# Interface substitutions in a nanobody directed at a histidine phosphatase family protein

The target was a histidine phosphatase family protein from Planctomycetota.

Target sequence: MPRSEDDLMPGTTLWLFRPAETAWDAEQRLRGSTDLPAIEESLAELRQRVARLGDGPEYLYHPADEAAIESARIVASRFACQVRAHRDLADPDFGLLEGLSLSEFERRFESRYAEWIASPLTVIPPEGEPLADARARILDALAEIFDRHPGKRIGIVLHVTALGIVRDALARGDGSRLWERVEGRTWCTQYTLPSDAALLLGD

Starting nanobody, numbered sequentially along the chain: QLQLVESGGGLVQAGGSMRLSCAASGSIEGDRMGWHRQAPGKQRELVAAIQNEFTFYDDSVKGRFTISRDNTKNTVYLQMNSLKVEDTAVYYCARWVRRGQGHNLYWGQGTQVTVSS

Folding the sequences together gives this model.
Amino acid sequence: MPRSEDDLMPGTTLWLFRPAETAWDAEQRLRGSTDLPAIEESLAELRQRVARLGDGPEYLYHPADEAAIESARIVASRFACQVRAHRDLADPDFGLLEGLSLSEFERRFESRYAEWIASPLTVIPPEGEPLADARARILDALAEIFDRHPGKRIGIVLHVTALGIVRDALARGDGSRLWERVEGRTWCTQYTLPSDAALLLGD
Amino acid sequence: QLQLVESGGGLVQAGGSMRLSCAASGSIEGDRMGWHRQAPGKQRELVAAIQNEFTFYDDSVKGRFTISRDNTKNTVYLQMNSLKVEDTAVYYCARWVRRGQGHNLYWGQGTQVTVSS
Repeated sequence: MPRSEDDLMPGTTLWLFRPAETAWDAEQRLRGSTDLPAIEESLAELRQRVARLGDGPEYLYHPADEAAIESARIVASRFACQVRAHRDLADPDFGLLEGLSLSEFERRFESRYAEWIASPLTVIPPEGEPLADARARILDALAEIFDRHPGKRIGIVLHVTALGIVRDALARGDGSRLWERVEGRTWCTQYTLPSDAALLLGD
Repeated sequence: QLQLVESGGGLVQAGGSMRLSCAASGSIEGDRMGWHRQAPGKQRELVAAIQNEFTFYDDSVKGRFTISRDNTKNTVYLQMNSLKVEDTAVYYCARWVRRGQGHNLYWGQGTQVTVSS
């Protein structure tokens, strides 16, 4: 007699972690590819949040920036996970726009800001990375991670834009609603996915 | 160690002009360079940025300020024309140095610009 569907094949358990904020995150500025330290107040808050989790990953991936490394260390200290950097998990490079506050952008570039919010995948930052290209590389990185660890407990640290991209994709979106996925500032999201979840993120 | 040294700040009358310079300790060719400013009681804000042949200006300075560079002197300039009292701030040179898929950000010590009415 077969067991329930929950017993037939354990799915992949996924945690998406929002890292401790840098000063530019706290000031609502485009950080993108700029490597800045996490602010100590945000690191302390992250330690408290992680301490309250009852379960966590056995493998933890993070982008290569300082704030993500520090955040991953905090998560790993709670759950004793194997920690690996993955360069393709980085937030998009916003090019010459990095450092610009969103409030200043909205006020001074009203039509471009509206396009940014409504159609994020059409955005091509000057000397930066087209957001559609960033989405493709981030989802490819997730697929690679899922293929490596079928049925395992996986954690991924993602900065705000990459987090929105991944949450939107897991909600079966096309990327157009990525900003909605991060509006609530939820720091940790958990998913139960099929063990072949990499096929769900492929082109 | 990487260093950025700003110069050219000072007191200027409204409507006047001033040029800021930022000398880097190594080659700046291909790097993203920028000028930010911080007025009293405000956050530091992006004023202008340059990488290769592309430039970006905050709308408050567009048409009045020009960012440029001289790769042979490893120097970035900010030409500021038609200065207003609102331009009063400490101006910081910023340099993004590529490291893998990211950039390390380096700041100069800043130069004061004061625009009198």

All structures and outcomes were computed, so each verdict reflects a prediction and not a laboratory measurement.

## CDR2 beside target L96

The first candidate swapped I to A at position 50 in CDR2, where the isoleucine only grazed target L96. Predicted binding held steady against the parent, meaning the best design so far. Alanine kept the same marginal contact, suggesting that the larger side chain added little. The starting design remained the parent.

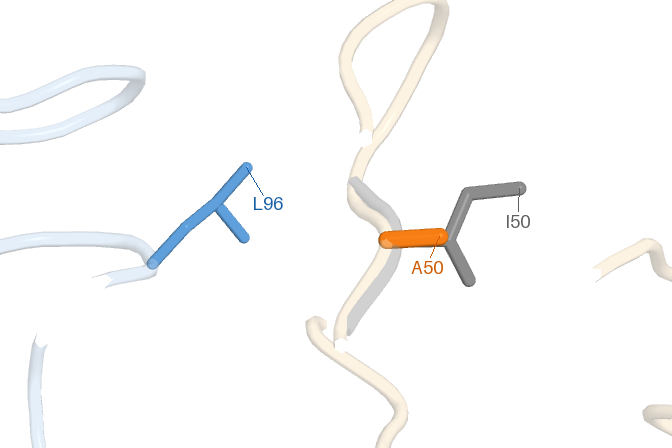
The swap of I to A at position 50 is shown beside target L96, with the old side chain gray, the new one orange and the target residue blue. In every panel, a dashed line is a polar contact in that particular model; the text follows the consensus of the predictions, so the two can differ.

The same isoleucine was next enlarged, I to Y at position 50. This was best regarded as a neutral swap for modelled binding, and it was not retained. Tyrosine also only brushed target L96, so side-chain size appeared to matter little here.

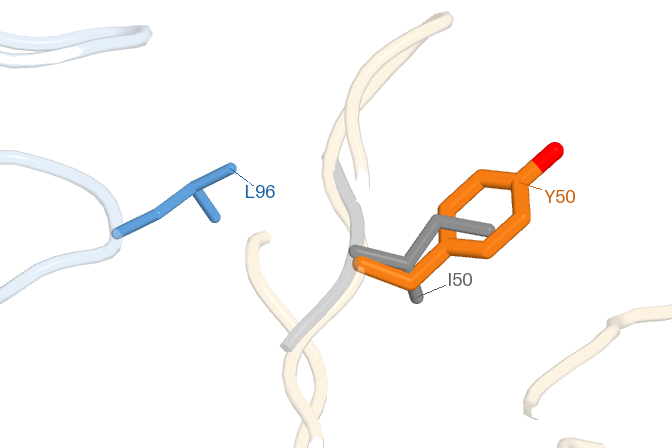
The swap of I to Y at position 50 is shown beside target L96.

## CDR3 and the acidic target surface

In CDR3, Q to R at position 101 replaced a glutamine that rested against target R87. Predicted engagement of the target intensified, and this candidate became the parent. The arginine lay against target D88, A90 and R137 and formed salt bridges with D88 and E129. Pairing with these carboxylates probably outweighed repulsion from the nearby R137.

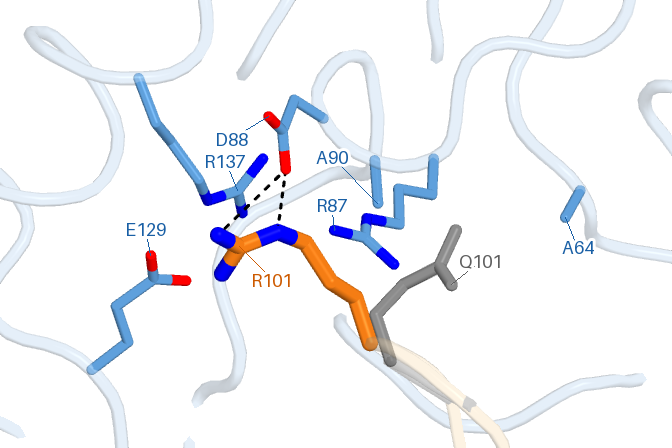
The swap of Q to R at position 101 is shown among target R87, D88, A90, E129 and R137.

R to T at position 101 then replaced the arginine that bridged target D88 and E129. There was reason to expect weaker binding, and the arginine stayed. Threonine, like glutamine, touched only target R87, which supported the inference that this site rewarded a long, positively charged side chain.

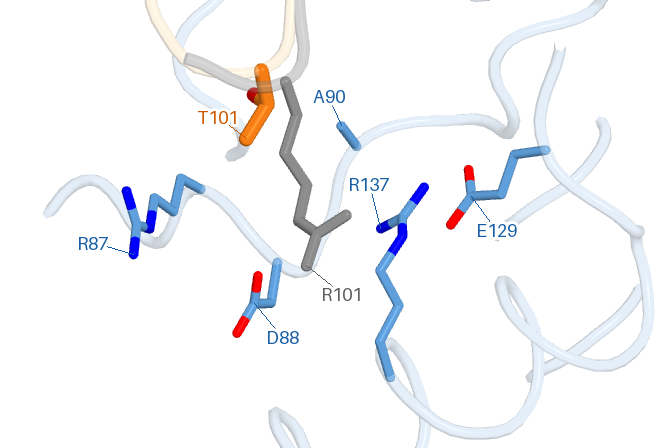
The swap of R to T at position 101 is shown among target R87, D88, A90, E129 and R137.

H to K at position 103 altered a residue whose backbone paired with those of target S33 and D35, and whose ring hydrogen-bonded to S33. Predicted binding deteriorated sharply, and histidine was kept. Lysine preserved those bonds and formed salt bridges with target D93 and E98, but the pose shifted and binder R32 lost its own bridges to them, along with its contact with target G95. The new charge seemed to compete for partners already in use.

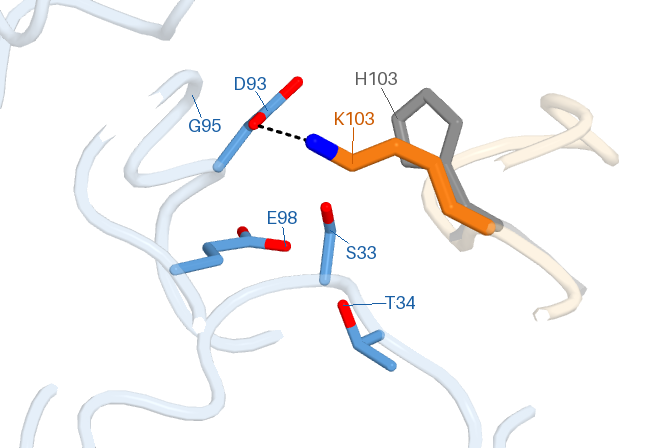
The swap of H to K at position 103 is shown with target S33, T34, D93, G95 and E98.

## Around the target loops bearing T34, L96 and F109

A to M at position 49 lengthened a CDR2 residue in slight contact with target L96. The swap could be considered neutral for predicted binding and was set aside. Methionine sat more fully against L96, but binder F56 lost contact with target L100, and a salt bridge to target R108 passed from binder D59 to D58. These gains and losses may have cancelled.

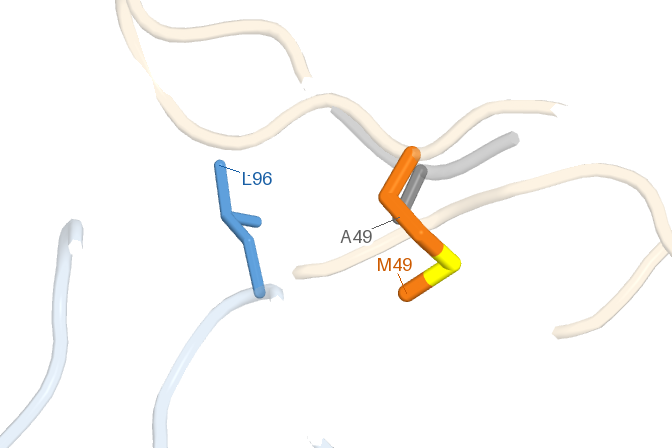
The swap of A to M at position 49 is shown beside target L96.

W to S at position 96 removed a CDR3 indole that leaned on target T34 and hydrogen-bonded to it. Computed engagement persisted essentially unchanged, and the parent stood. Serine made no lasting target contact, while binder D58 gained a salt bridge to target R108. The tryptophan's contacts apparently contributed little or were offset elsewhere.

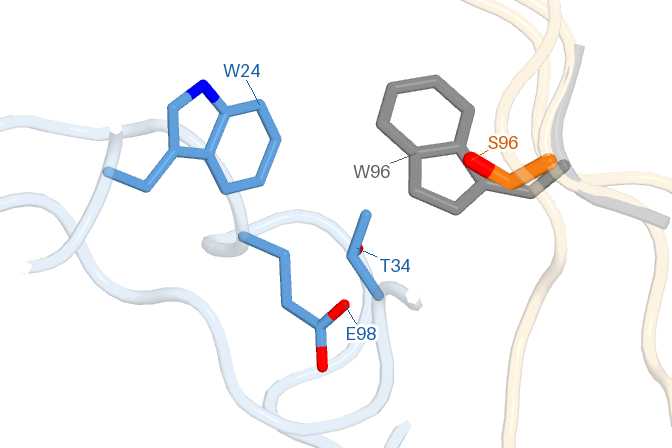
The swap of W to S at position 96 is shown with target W24, T34 and E98.

In CDR1, R to N at position 32 replaced the arginine that paired with target D93 and E98 and lay across G95 and L96. Much weaker binding was to be expected, and the candidate was dropped. The variant could not be placed reliably on the target, so no new contacts could be assigned. A short, neutral amide presumably could not substitute for the salt bridges.

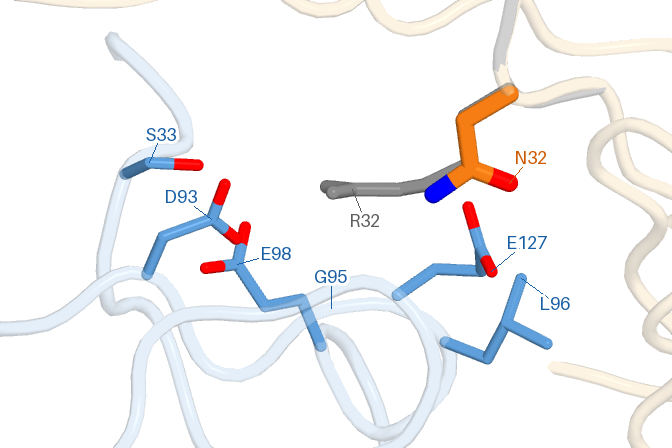
The swap of R to N at position 32 is overlaid on the parent's pose, with target D93, G95, L96, E98 and E127.

Y to W at position 57 changed a CDR2 residue that made a backbone hydrogen bond to target R108. Modelled binding declined relative to the parent, so tyrosine remained. Tryptophan had no persistent target contact, and binder D59 lost its salt bridge to R108. The larger ring may have disturbed how this segment met the target.

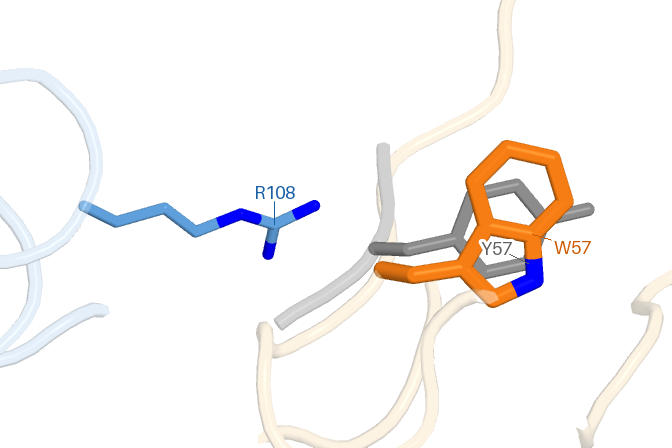
The swap of Y to W at position 57 is shown beside target R108.

## CDR3 near target S33

G to L at position 102 added a side chain where glycine had scarcely reached target S33. This amounted to a predicted upgrade in binding and was carried forward. Leucine settled against target S33, A64 and D65, probably filling space that glycine had left empty. Binder D58 also gained a salt bridge to target R108, although that bridge had appeared in neutral candidates too.

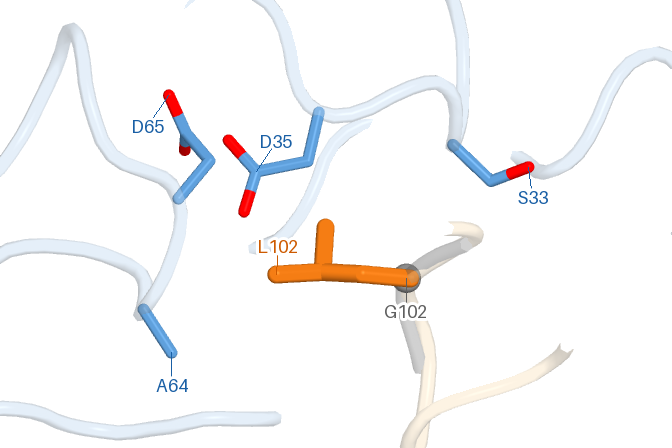
The swap of G to L at position 102 is shown with target S33, D35, A64 and D65.

L to V at position 102 shortened the side chain lying against target S33, A64 and D65. Modelled engagement stayed about the same, and leucine was retained. Valine kept only the D65 contact, implying that a modest aliphatic group sufficed.

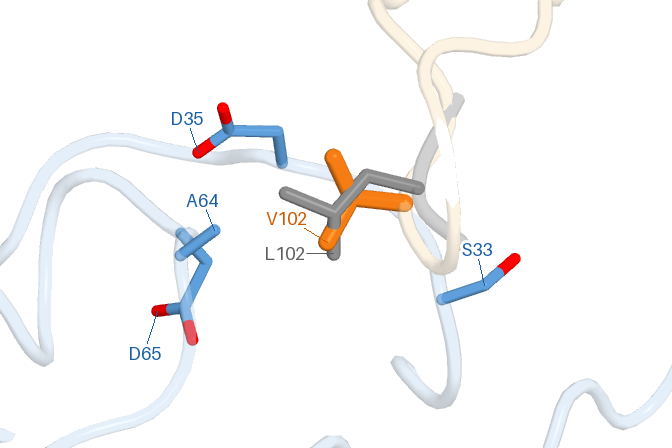
The swap of L to V at position 102 is shown with target S33, D35, A64 and D65.

## CDR1 and CDR2 along target D93, E127 and R108

R to W at position 32 exchanged the arginine that bridged target D93 and E98 and, in this parent, hydrogen-bonded to the backbone of target G95. The prediction gave grounds to expect far weaker binding, and arginine was kept. No dependable binding geometry emerged. Aromatic bulk, like the small amide, lacked the positive charge that this acidic site appeared to require.

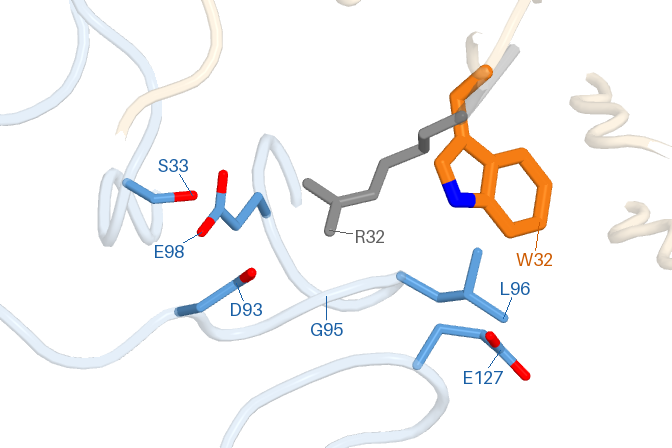
The swap of R to W at position 32 is shown with target D93, G95, L96, E98 and E127.

F to T at position 54 replaced a CDR2 phenyl ring that rested on target E127. Predicted binding improved, and this candidate became the parent. Threonine touched target L96 and E127 and hydrogen-bonded to the latter. A hydroxyl was probably a better neighbour for the carboxylate than a nonpolar ring.

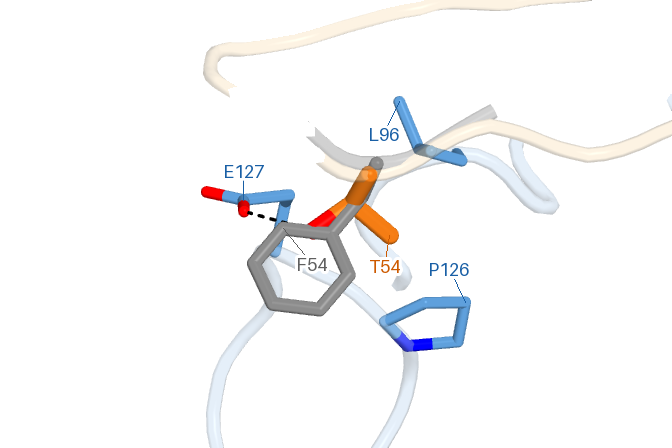
The swap of F to T at position 54 is shown with target L96, P126 and E127.

T to H at position 54 then replaced the threonine that met target L96 and E127. In the prediction this counted as a neutral swap, and threonine stayed. Histidine lost the L96 contact but kept a hydrogen bond to E127, against which binder N52 now also rested. That shared bond plausibly explained why the two polar residues fared alike.

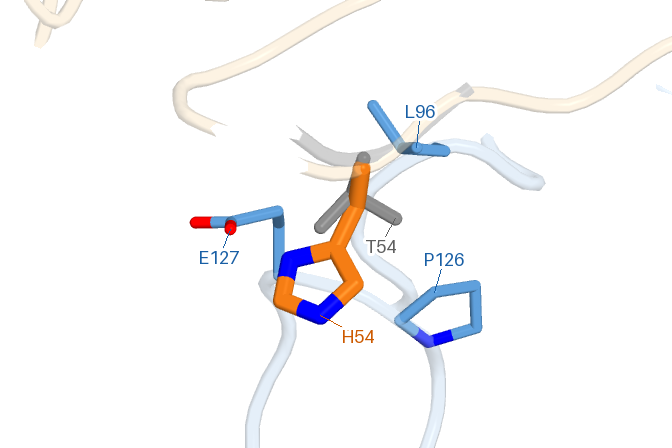
The swap of T to H at position 54 is shown with target L96, P126 and E127.

Q to I at position 51 changed another CDR2 residue lying against target E127. Predicted engagement waned, and the swap was discarded. Isoleucine contacted both target L96 and E127, but binder N52 lost its hydrogen bond to E127, as did binder R32 to that residue's backbone. The added nonpolar contact apparently did not repay the disruption of this polar network.

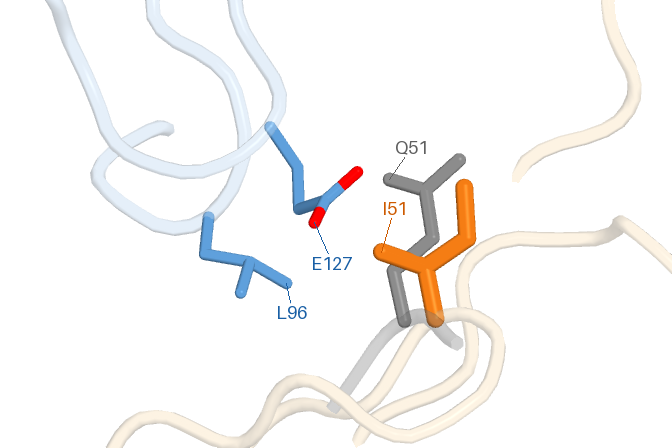
The swap of Q to I at position 51 is shown with target L96 and E127.

D to Q at position 58 removed the charge from a CDR2 residue that skimmed target L100 and R108. Binding was expected to be neither stronger nor weaker, and the parent was unchanged. Glutamine made only glancing contact with target E104 and R108, consistent with a peripheral position.

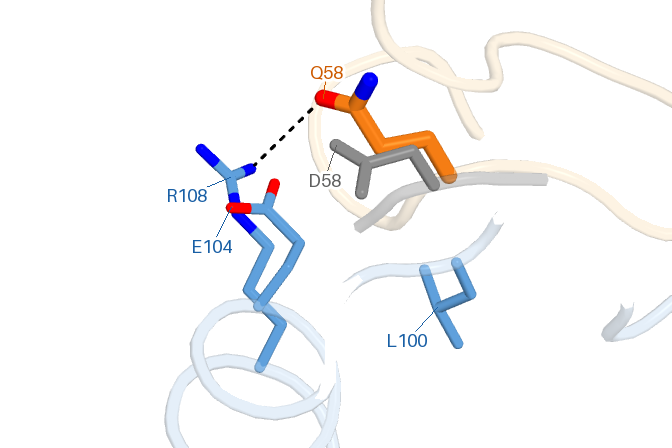
The swap of D to Q at position 58 is shown with target L100, E104 and R108.

## The interface as a whole

The highest-ranked design combined Q to R at position 101, G to L at position 102 and F to T at position 54. Its interface was modelled with confidence, and its predicted binding was far better than that of the starting nanobody.

Final sequence: QLQLVESGGGLVQAGGSMRLSCAASGSIEGDRMGWHRQAPGKQRELVAAIQNETTFYDDSVKGRFTISRDNTKNTVYLQMNSLKVEDTAVYYCARWVRRGRLHNLYWGQGTQVTVSS

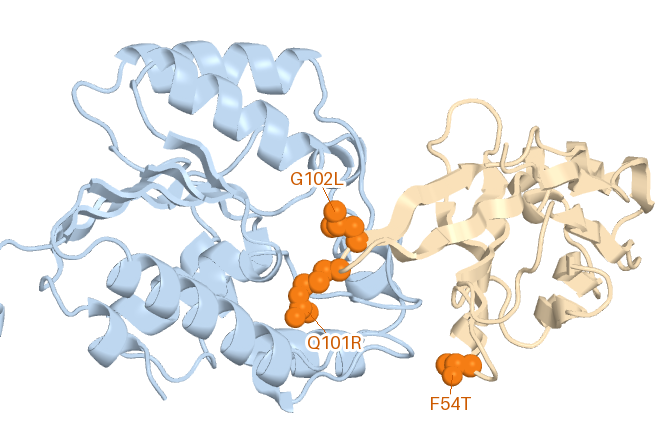
The final complex is shown with the target pale blue, the binder pale orange and the side chains that differ from the start as orange spheres.

The predictions favored a binder that met the target's acidic patches with arginine, at position 32 for target D93 and E98 and at position 101 for target D88 and E129. They also favored histidine at 103 along target S33 and D35, an aliphatic side chain at 102 against target D65, and a hydrogen-bonding residue at 54 facing target E127. Binder positions 49, 50, 58 and 96 tolerated the swaps tried without clear benefit. The predictions argued against removing either arginine, against isoleucine for glutamine at 51 or tryptophan for tyrosine at 57, and against a lysine at 103 that could compete with binder R32 for its acidic partners.